The binder covers a largely hydrophobic surface of a sulfotransferase from Cyanobacteriota, formed by the target's N-terminal helix, a loop rich in aromatic residues and neighbouring helices, with several arginines around the edge. The structures and every effect on binding described here come from computation, not experiment.

Target sequence: MPSTHYSSWFASQLQALMNRSQPNVPTMSQPSHRFVLFGTEFSGGRMVVDLLRRVADNRDRPLPATWTIASLLARRHFFPLWHIQHHGAICADYLFGFKLSAVDLITTHHMSEPHRFMTLLYDRGYKVIHLQRRDLMRHAIAILKAQQPTSRHIDPQALIATLKQLDEQRIAEAAIVAQVPHLTVTYETDLIDPNVYAHTAQQLCQFLALKQRQRAHYPMKLVHQRISDLVANYDEVYATLKRSDYAYVLSEASAKLVI

Starting binder: MSSEIRIEKEGNIVRIYLPKNVSERKRRRYEEGVRSLREFGVDARLVEDGENLYIEIDVAKSRRRLSELDYAELIFFLSQ

Co-folded model of the target and the binder:
């Protein structure tokens, strides 16, 4: 099915229909500043939320310490955009955001053309921030460790399966955001580099059309951990990956000696 | 471009015309849409009259009104 500019033609047809027989429907008020944080889990979303909480202006005050964003589409909703707008309407702050993944759209909501949903969001005033994590090896390890937090052992076949899922999500994410303006925030270069962090804060505030109340200071000491220190059975994992289609992640992880 | 969803309004009745020769999966999607509309307080039903398949909404009988944006979202849902 060819990609169409669904909103332009279709909005014109709906507008003509609604103008002739206009129903009296109250419009739900939305926050003036809206965004979607689009990406896979463990790609730095919490760091973006923490950063915005510290520096973003909320009517000449900081955002509340409890301010956060949620995955609004982690469960199936028959009207996902209505659901998002409902949450926006009850937001007390000027800044409203939510988390979204390709899995939410493709798997949970069975969308065959998820890029068209992203266009619908953009057309409704949502700024799109695409979270990216380039180190697939460390990304997959983070996911697996969250599933078994007390184990330093990584099942090599589970790792390969997770790497495959991350690859597929990367491809889907790129396709989903390709036709809308968006800001890409890369975990390795933008969020965990203390020398870049303040610049990243400026970019986020400018992109979201927010005043920045104060300079962003990197909140953590830089920690360099080798993958061999994170994984008790590293030699087994290394050998298995080297024989797989994912041998290349060993080279990329070694070349990038940052967390 | 061949299988278009189109919408018509006549008084208090909105009809969303759907492609008729569709897969079982797509037919279940249409039924799901009607069920979701009814759960939201919209008086909706799926109608098949031999030549046409459409969702009929009676605005006057509905507890909840759909905005232009809600209709756009509904048609997006039905097209997936």
């Amino acid at each position: 099915m060819p990609s169409t500019h669904y909103s332009s033609w279709f909005a014109s047809q709906l507008q003509a229909l609604m103008n002739r027989s206009q129903p009296n429907v109250p419009t739900m008020s939305q926050p003036s500043h809206r965004f979607v944080l689009f990406g896979t889990e463990f790609s730095g979303g919490r760091m973006v939320v923490d950063l915005l909480r510290r520096v973003a202006d909320n009517r000449d005050r900081p955002l509340p310490a409890t301010w956060t964003i949620a995955s609004l589409l982690a469960r199936r909703h028959f009207f996902p955009l209505w659901h998002i707008q409902h949450h926006g309407a009850i937001c007390a702050d000027y800044l409203f955001g939510f988390k979204l993944s390709a899995v939410d759209l493709i798997t949970t909501h069975h969308m065959s053309e998820p890029h068209r949903f992203m266009t619908l969001l953009y057309d409704r005033g949502y700024k799109v921030i695409h979270l990216q994590r380039r180190d697939l090896m460390r990304h997959a390890i983070a996911i697996l460790k969250a599933q078994q937090p007390t184990s330093r052992h990584i099942d090599p076949q589970a790792l390969i399966a997770t790497l495959k899922q991350l690859d597929e999500q990367r491809i889907a994410e790129a396709a989903i955001v390709a036709q809308v303006p968006h800001l890409t925030v890369t975990y390795e270069t933008d969020l965990i580099d203390p020398n870049v962090y303040a610049h990243t804060a400026q970019q986020l505030c400018q992109f979201l059309a927010l005043k920045q109340r104060q300079r962003a200071h990197y909140p953590m000491k830089l920690v360099h951990q080798r993958i061999s220190d994170l994984v008790a059975n590293y030699d087994e994992v290394y050998a298995t990956l080297k024989r797989s289609d994912y041998a290349y992640v060993l080279s990329e992880a070694s070349a990038k000696l940052v967390i | 471009m061949s299988s278009e969803i189109r919408i018509e309004k006549e008084g208090n009745i909105v009809r969303i015309y759907l492609p008729k020769n569709v897969s079982e999966r797509k037919r279940r999607r249409y039924e799901e849409g009607v069920r979701s509309l009814r759960e939201f307080g919209v008086d909706a039903r799926l109608v098949e009259d031999g030549e046409n398949l459409y969702i009929e909404i009676d605005v006057a009988k509905s507890r909840r009104r759909l905005s232009e944006l809600d209709y756009a979202e509904l048609i997006f849902f039905l097209s997936q």

Every edit is to the binder. Each design is compared with its parent, the best design so far.

## Design 1

What happens when Glu73Asp and Ile75Leu are made together in the binder's second helix?

Result: The pair is expected to help greatly, and this design becomes the parent. Like the glutamate, Asp73 lies against the target's Phe79, Pro80 and Leu81 and hydrogen-bonds to the backbone of Leu81 and Trp82. Leu75 keeps the target's Phe10 and adds Leu14, while binder Arg29 gains a hydrogen bond to the backbone of target His110. This design alone cannot divide the credit.

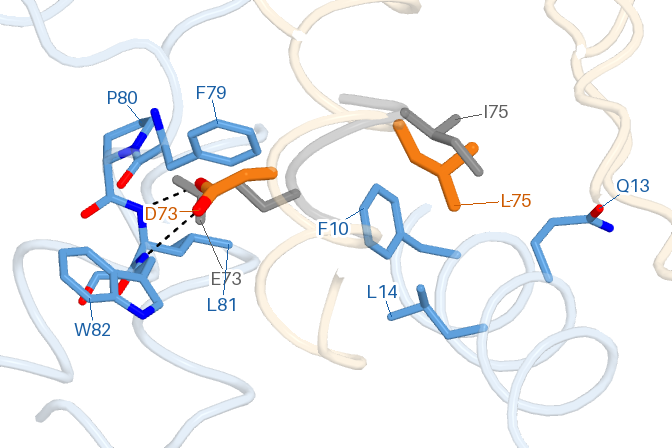
Glu73Asp and Ile75Leu beside the target's Phe10, Leu14 and Phe79 to Trp82, with old side chains gray, new ones orange and target residues blue. Only one of the repeated predictions is pictured each time, with dashes for its possible hydrogen bonds; some don't hold up in repeat predictions, and the text doesn't count them.

## Design 2

What does the reversal Asp73Glu do by itself?

Result: It is expected to hurt badly, so Asp73 stays. Residue 73 keeps the same partners, but binder Arg29 loses target His110, Leu69 loses target Trp82, and Leu75 loses target Leu14. The shorter aspartate probably satisfies the target's backbone NH groups while letting the rest of the binder sit more snugly.

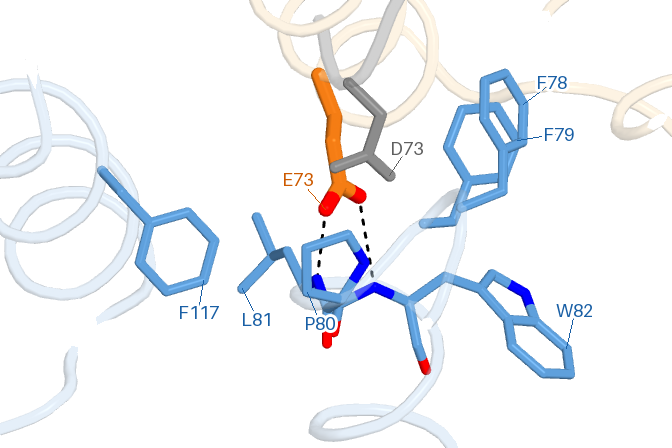
Asp73Glu beside the target's Phe79, Pro80, Leu81 and Trp82.

## Design 3

How does Ala72Pro, in the same helix, fare?

Result: A large loss of binding is predicted, and the parent stands. Ala72 rests on the target's Phe10 and Leu14, whereas the proline design cannot be placed reliably. Proline lacks the backbone NH that a helix needs and probably distorts this one.

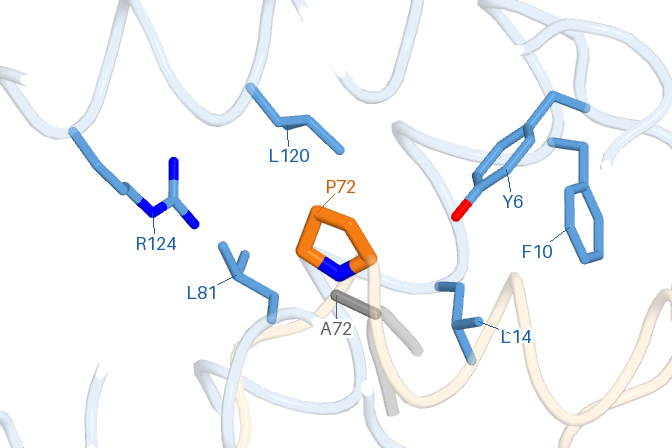
Ala72Pro with the target's Phe10, Leu14, Leu81 and Leu120.

## Design 4

What comes of Phe40Lys in the binder's first helix?

Result: Expected binding is about the same, and the edit is not kept. Phe40 touches the target's Phe79, and lysine touches both Phe78 and Phe79. Its hydrocarbon stem can apparently stand in for the ring.

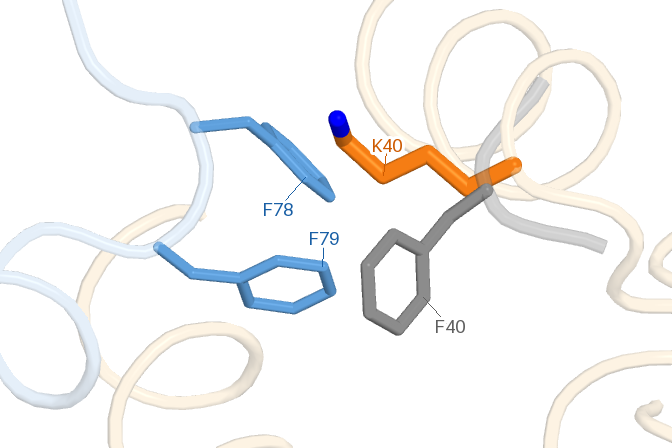
Phe40Lys next to the target's Phe78 and Phe79.

## Design 5

What is the effect of Leu69Phe with Leu75Gln, both in the second helix?

Result: Together they are expected to hurt severely, and neither is kept. Leu69 contacts the target's Leu81, Trp82, Gln85 and Arg124; as the binder shifts, phenylalanine holds only Arg124. Gln75 gives up the target's Phe10 and Leu14 and finds no lasting partner. Bulk at 69, polarity at 75 or both could be responsible.

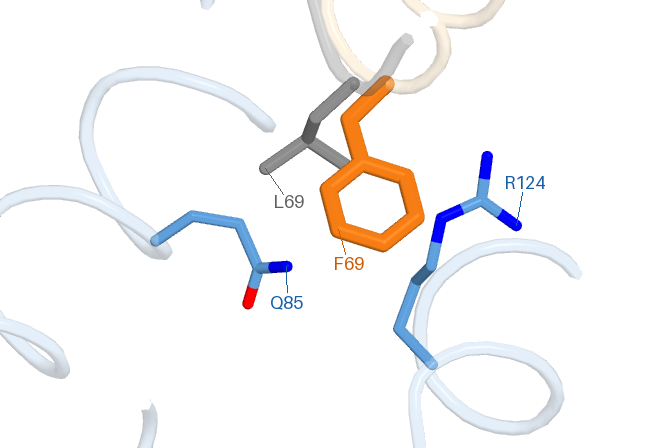
Leu69Phe near the target's Gln85 and Arg124, with the old binder laid onto the new pose.

## Design 6

What does Arg29His change in the first helix?

Result: This edit is expected to hurt, so Arg29 remains. The arginine sits near the like-charged target Arg76, but it also hydrogen-bonds to the backbone of target His110. Histidine makes no consistent contact, which suggests that the long reach is worth any repulsion.

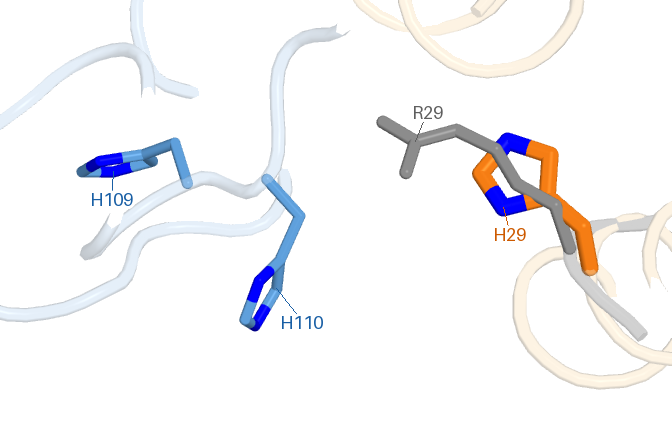
Arg29His near the target's His109 and His110.

## Design 7

What follows from Gln80His at the binder's C-terminus?

Result: The edit is expected to hurt a great deal and is dropped. Gln80 hydrogen-bonds with the target's loop at Ser112 and Glu113, and with histidine no dependable binding arrangement emerges. A rigid ring may be unable to reproduce the flexible amide's bonds to the backbone.

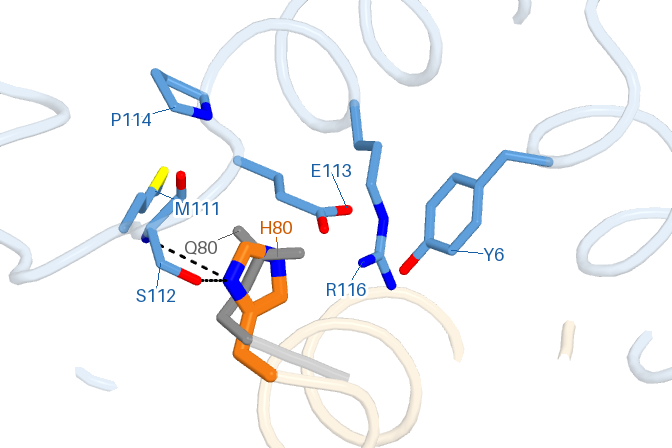
Gln80His beside the target's Met111, Ser112, Glu113 and Pro114.

## Design 8

How does the second helix take Ala72Lys?

Result: Lysine is expected to hurt, and the parent keeps Ala72. The longer side chain retains the target's Leu14, loses Phe10 and reaches Leu81 and Leu120, bringing its positive charge close to Arg124. A charge among leucines and beside an arginine probably costs more than the added packing returns.

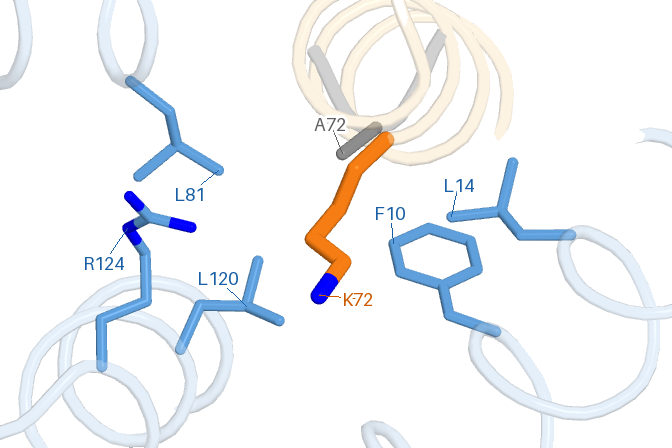
Ala72Lys among the target's Phe10, Leu14, Leu81, Leu120 and Arg124.

## Design 9

What does Asp70Glu do in the second helix?

Result: It is expected to help, making this the new parent. Aspartate touches only the target's Phe79, while glutamate also reaches Trp82. That contact need not be the cause, since glutamate is also generally more at home in a helix.

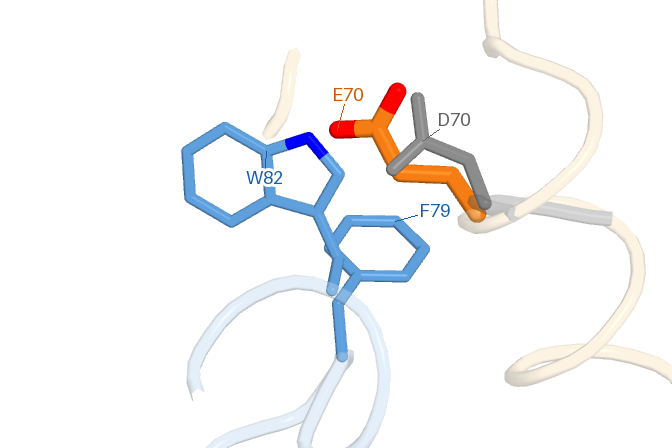
Asp70Glu against the target's Phe79 and Trp82.

## Design 10

What happens with Glu70Ala?

Result: Little change is expected, and Glu70 stays. Alanine keeps the target's Phe79 and loses Trp82, while binder Leu74 picks up target Phe78. Neither the negative charge nor the tryptophan contact seems essential here.

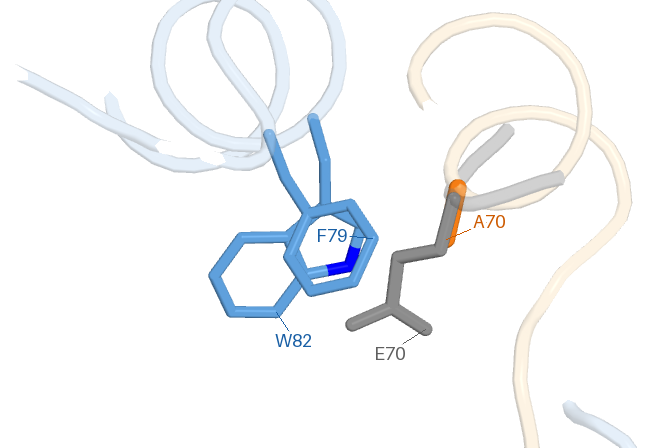
Glu70Ala with the target's Phe79 and Trp82.

## Design 11

How do Asp73Glu and Phe77Leu, both in the second helix, fare together?

Result: They are expected to hurt heavily and are discarded. Glu73 keeps the aspartate's partners, but residue 77 trades the target's Phe78 for Phe79 and Pro80. The binder moves, and its Ile7 loses a hydrogen bond to target Gln13. Asp73Glu was very costly alone, so the leucine's own effect is unknown.

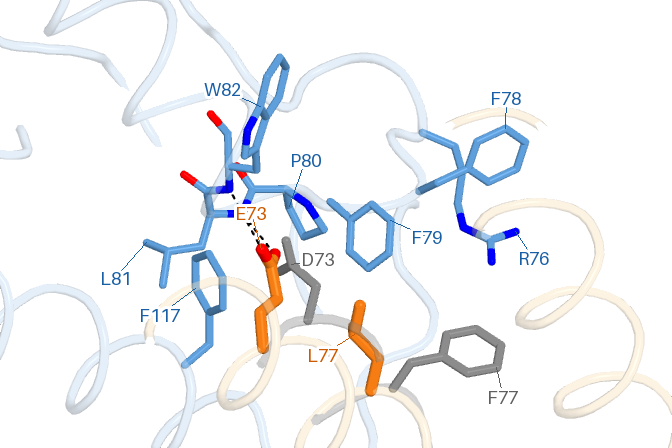
Asp73Glu and Phe77Leu along the target's Phe78 to Trp82.

## Design 12

What is the effect of Phe76Ile, late in the second helix?

Result: Isoleucine is expected to hurt, so the parent is unchanged. Phe76 nestles among the target's Phe10, Met111, Arg116, Phe117 and Leu120. Isoleucine gains Tyr6 but lets go of Met111 and Arg116, probably because a smaller, branched side chain fills this pocket less fully.

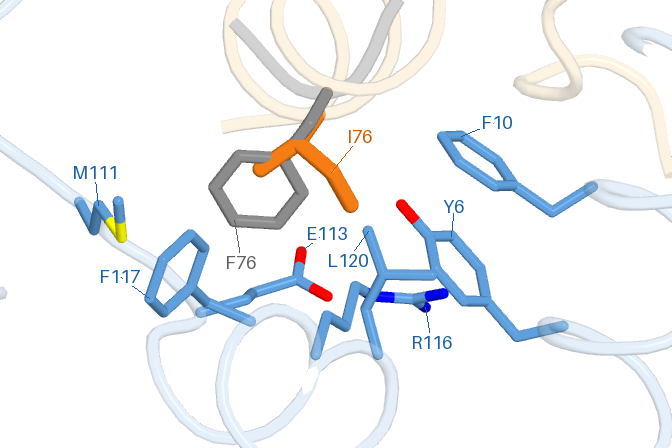
Phe76Ile among the target's Tyr6, Phe10, Met111, Arg116, Phe117 and Leu120.

## Design 13

What comes of combining Leu69Ile with Glu70Ala?

Result: The combination is expected to make little difference and is not adopted. Ile69 keeps the leucine's contacts with the target's Leu81, Trp82, Gln85 and Arg124, and Ala70 again loses Trp82. As Glu70Ala was neutral alone, the two isomers at 69 appear interchangeable.

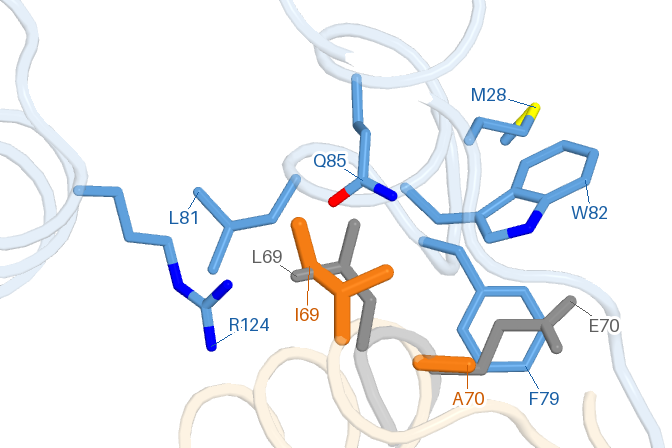
Leu69Ile and Glu70Ala near the target's Phe79, Leu81, Trp82, Gln85 and Arg124.

## Design 14

What does Glu70Arg do?

Result: It is expected to hurt sharply, and Glu70 is retained. Where glutamate lies on the target's Phe79 and Trp82, arginine leaves the whole binder's position uncertain. Since alanine is tolerated, the trouble is probably arginine's length or positive charge, though no contacts are available to confirm this.

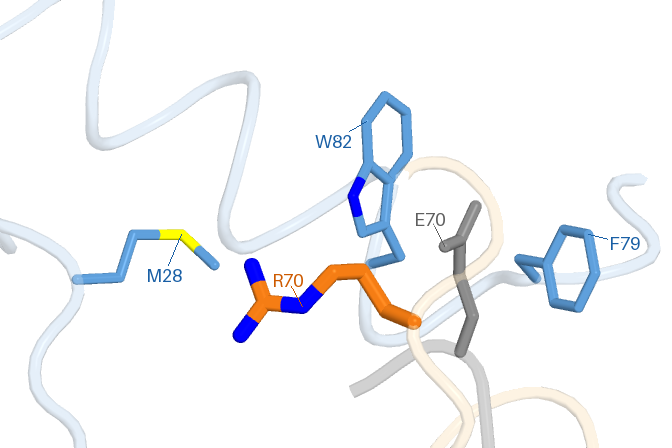
Glu70Arg near the target's Phe79 and Trp82, with the variant laid onto the earlier design's pose.

## Design 15

How does Leu69Val fare?

Result: Valine is expected to help, and this design takes over as parent. It preserves the packing on the target's Leu81, Trp82 and Gln85 but no longer touches Arg124. A side chain smaller than leucine or isoleucine may fit here with less crowding.

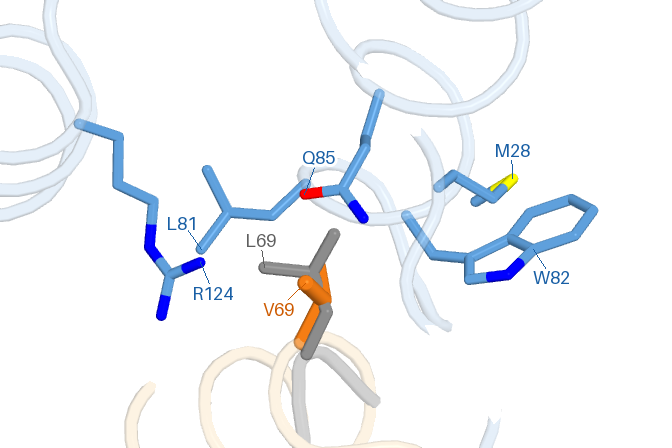
Leu69Val beside the target's Leu81, Trp82, Gln85 and Arg124.

## Design 16

What follows from Glu4Arg in the binder's N-terminal loop?

Result: Arginine is expected to hurt greatly, so Glu4 stays. The glutamate rests on the target's Trp9 and hydrogen-bonds to it. Arginine meets target Tyr6 instead, the binder repositions, and its Ile7 loses hold of target Gln13. The carboxylate probably secures this end by accepting a bond from the tryptophan NH, which arginine's side chain cannot do.

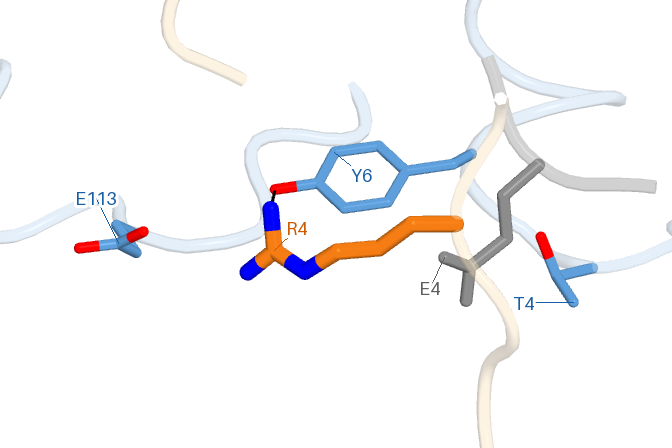
Glu4Arg near the target's Thr4, Tyr6 and Glu113, with the old binder laid onto the new pose.

## Design 17

What does Glu70Tyr bring?

Result: Binding is expected to stay much the same, and the edit is left behind. Tyrosine covers the target's Phe79 and Trp82 as glutamate does and adds a hydrogen bond to Trp82. Lost contacts, such as binder Leu66 with target Phe79, may offset the gains.

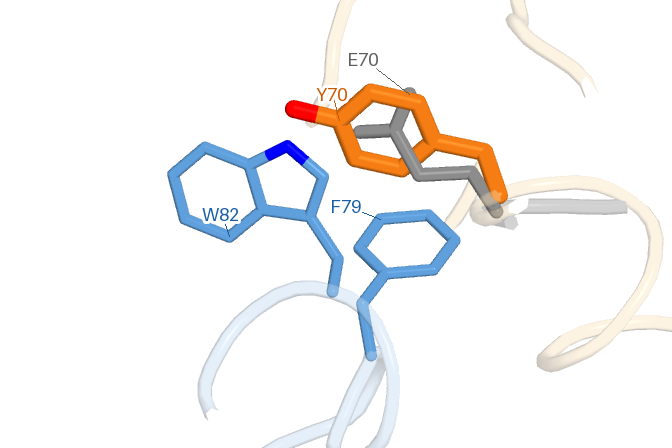
Glu70Tyr against the target's Phe79 and Trp82.

## Design 18

What happens when Ala72Val is paired with Asp73Asn?

Result: The pair is expected to hurt badly, and the parent stands. Residue 72 exchanges the target's Phe10 for Leu14, Leu81 and Leu120, while Asn73 keeps the aspartate's partners and backbone bonds. Extra bulk at 72 or lost charge at 73 could be to blame, and the contacts do not settle which.

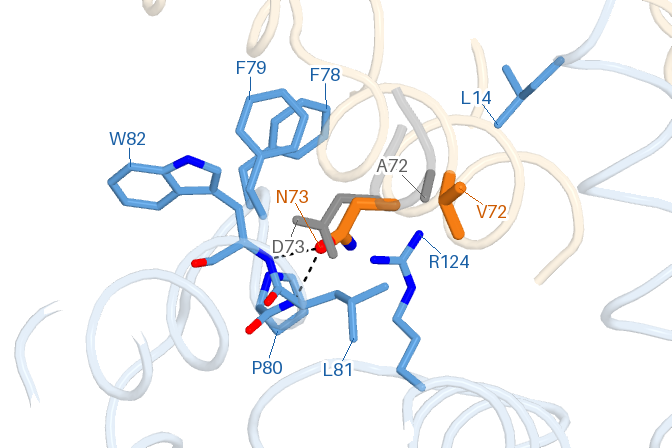
Ala72Val and Asp73Asn with the target's Leu14, Phe79 to Trp82 and Arg124.

## The final design

Design 15 is the best overall. It carries Leu69Val, Asp70Glu, Glu73Asp and Ile75Leu, and is predicted to bind far better than the starting binder, with a confidently modelled interface.

Final binder: MSSEIRIEKEGNIVRIYLPKNVSERKRRRYEEGVRSLREFGVDARLVEDGENLYIEIDVAKSRRRLSEVEYADLLFFLSQ

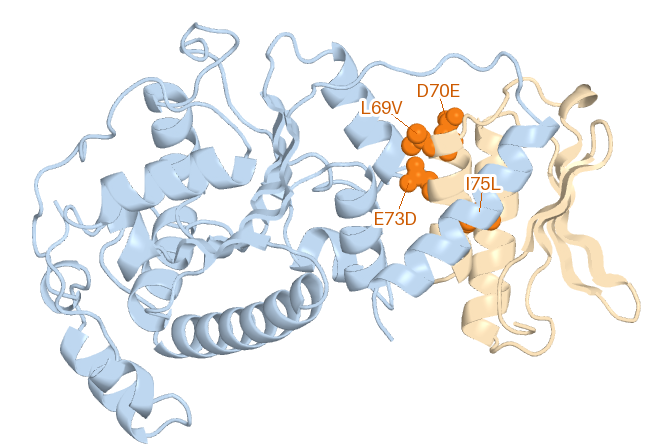
The whole final complex, with the target pale blue, the binder pale orange and side chains that differ from the start as orange spheres.

## What this target wants

The predictions favor a binder whose second helix carries the interface. They favor aspartate at 73, against the backbone of the target's Leu81 and Trp82, and phenylalanine at 76, in the pocket lined by the target's Phe10, Met111 and Phe117. Small nonpolar side chains do best nearby, with valine at 69 and alanine at 72. Leucine at 75 suits the target's Phe10 and Leu14, although it was never changed alone.

Around this core, the favored polar anchors are Glu4 for the target's Trp9, Arg29 for its His110 backbone, and Gln80 for its Ser112 and Glu113. Binder position 40 accepts phenylalanine or lysine, and 70 accepts glutamate, alanine or tyrosine.

The predictions argue against glutamate at 73, proline or lysine at 72, isoleucine at 76, aspartate and especially arginine at 70, arginine at 4, and histidine at 29 or 80. Throughout, they favor a close fit over simply touching more of the target.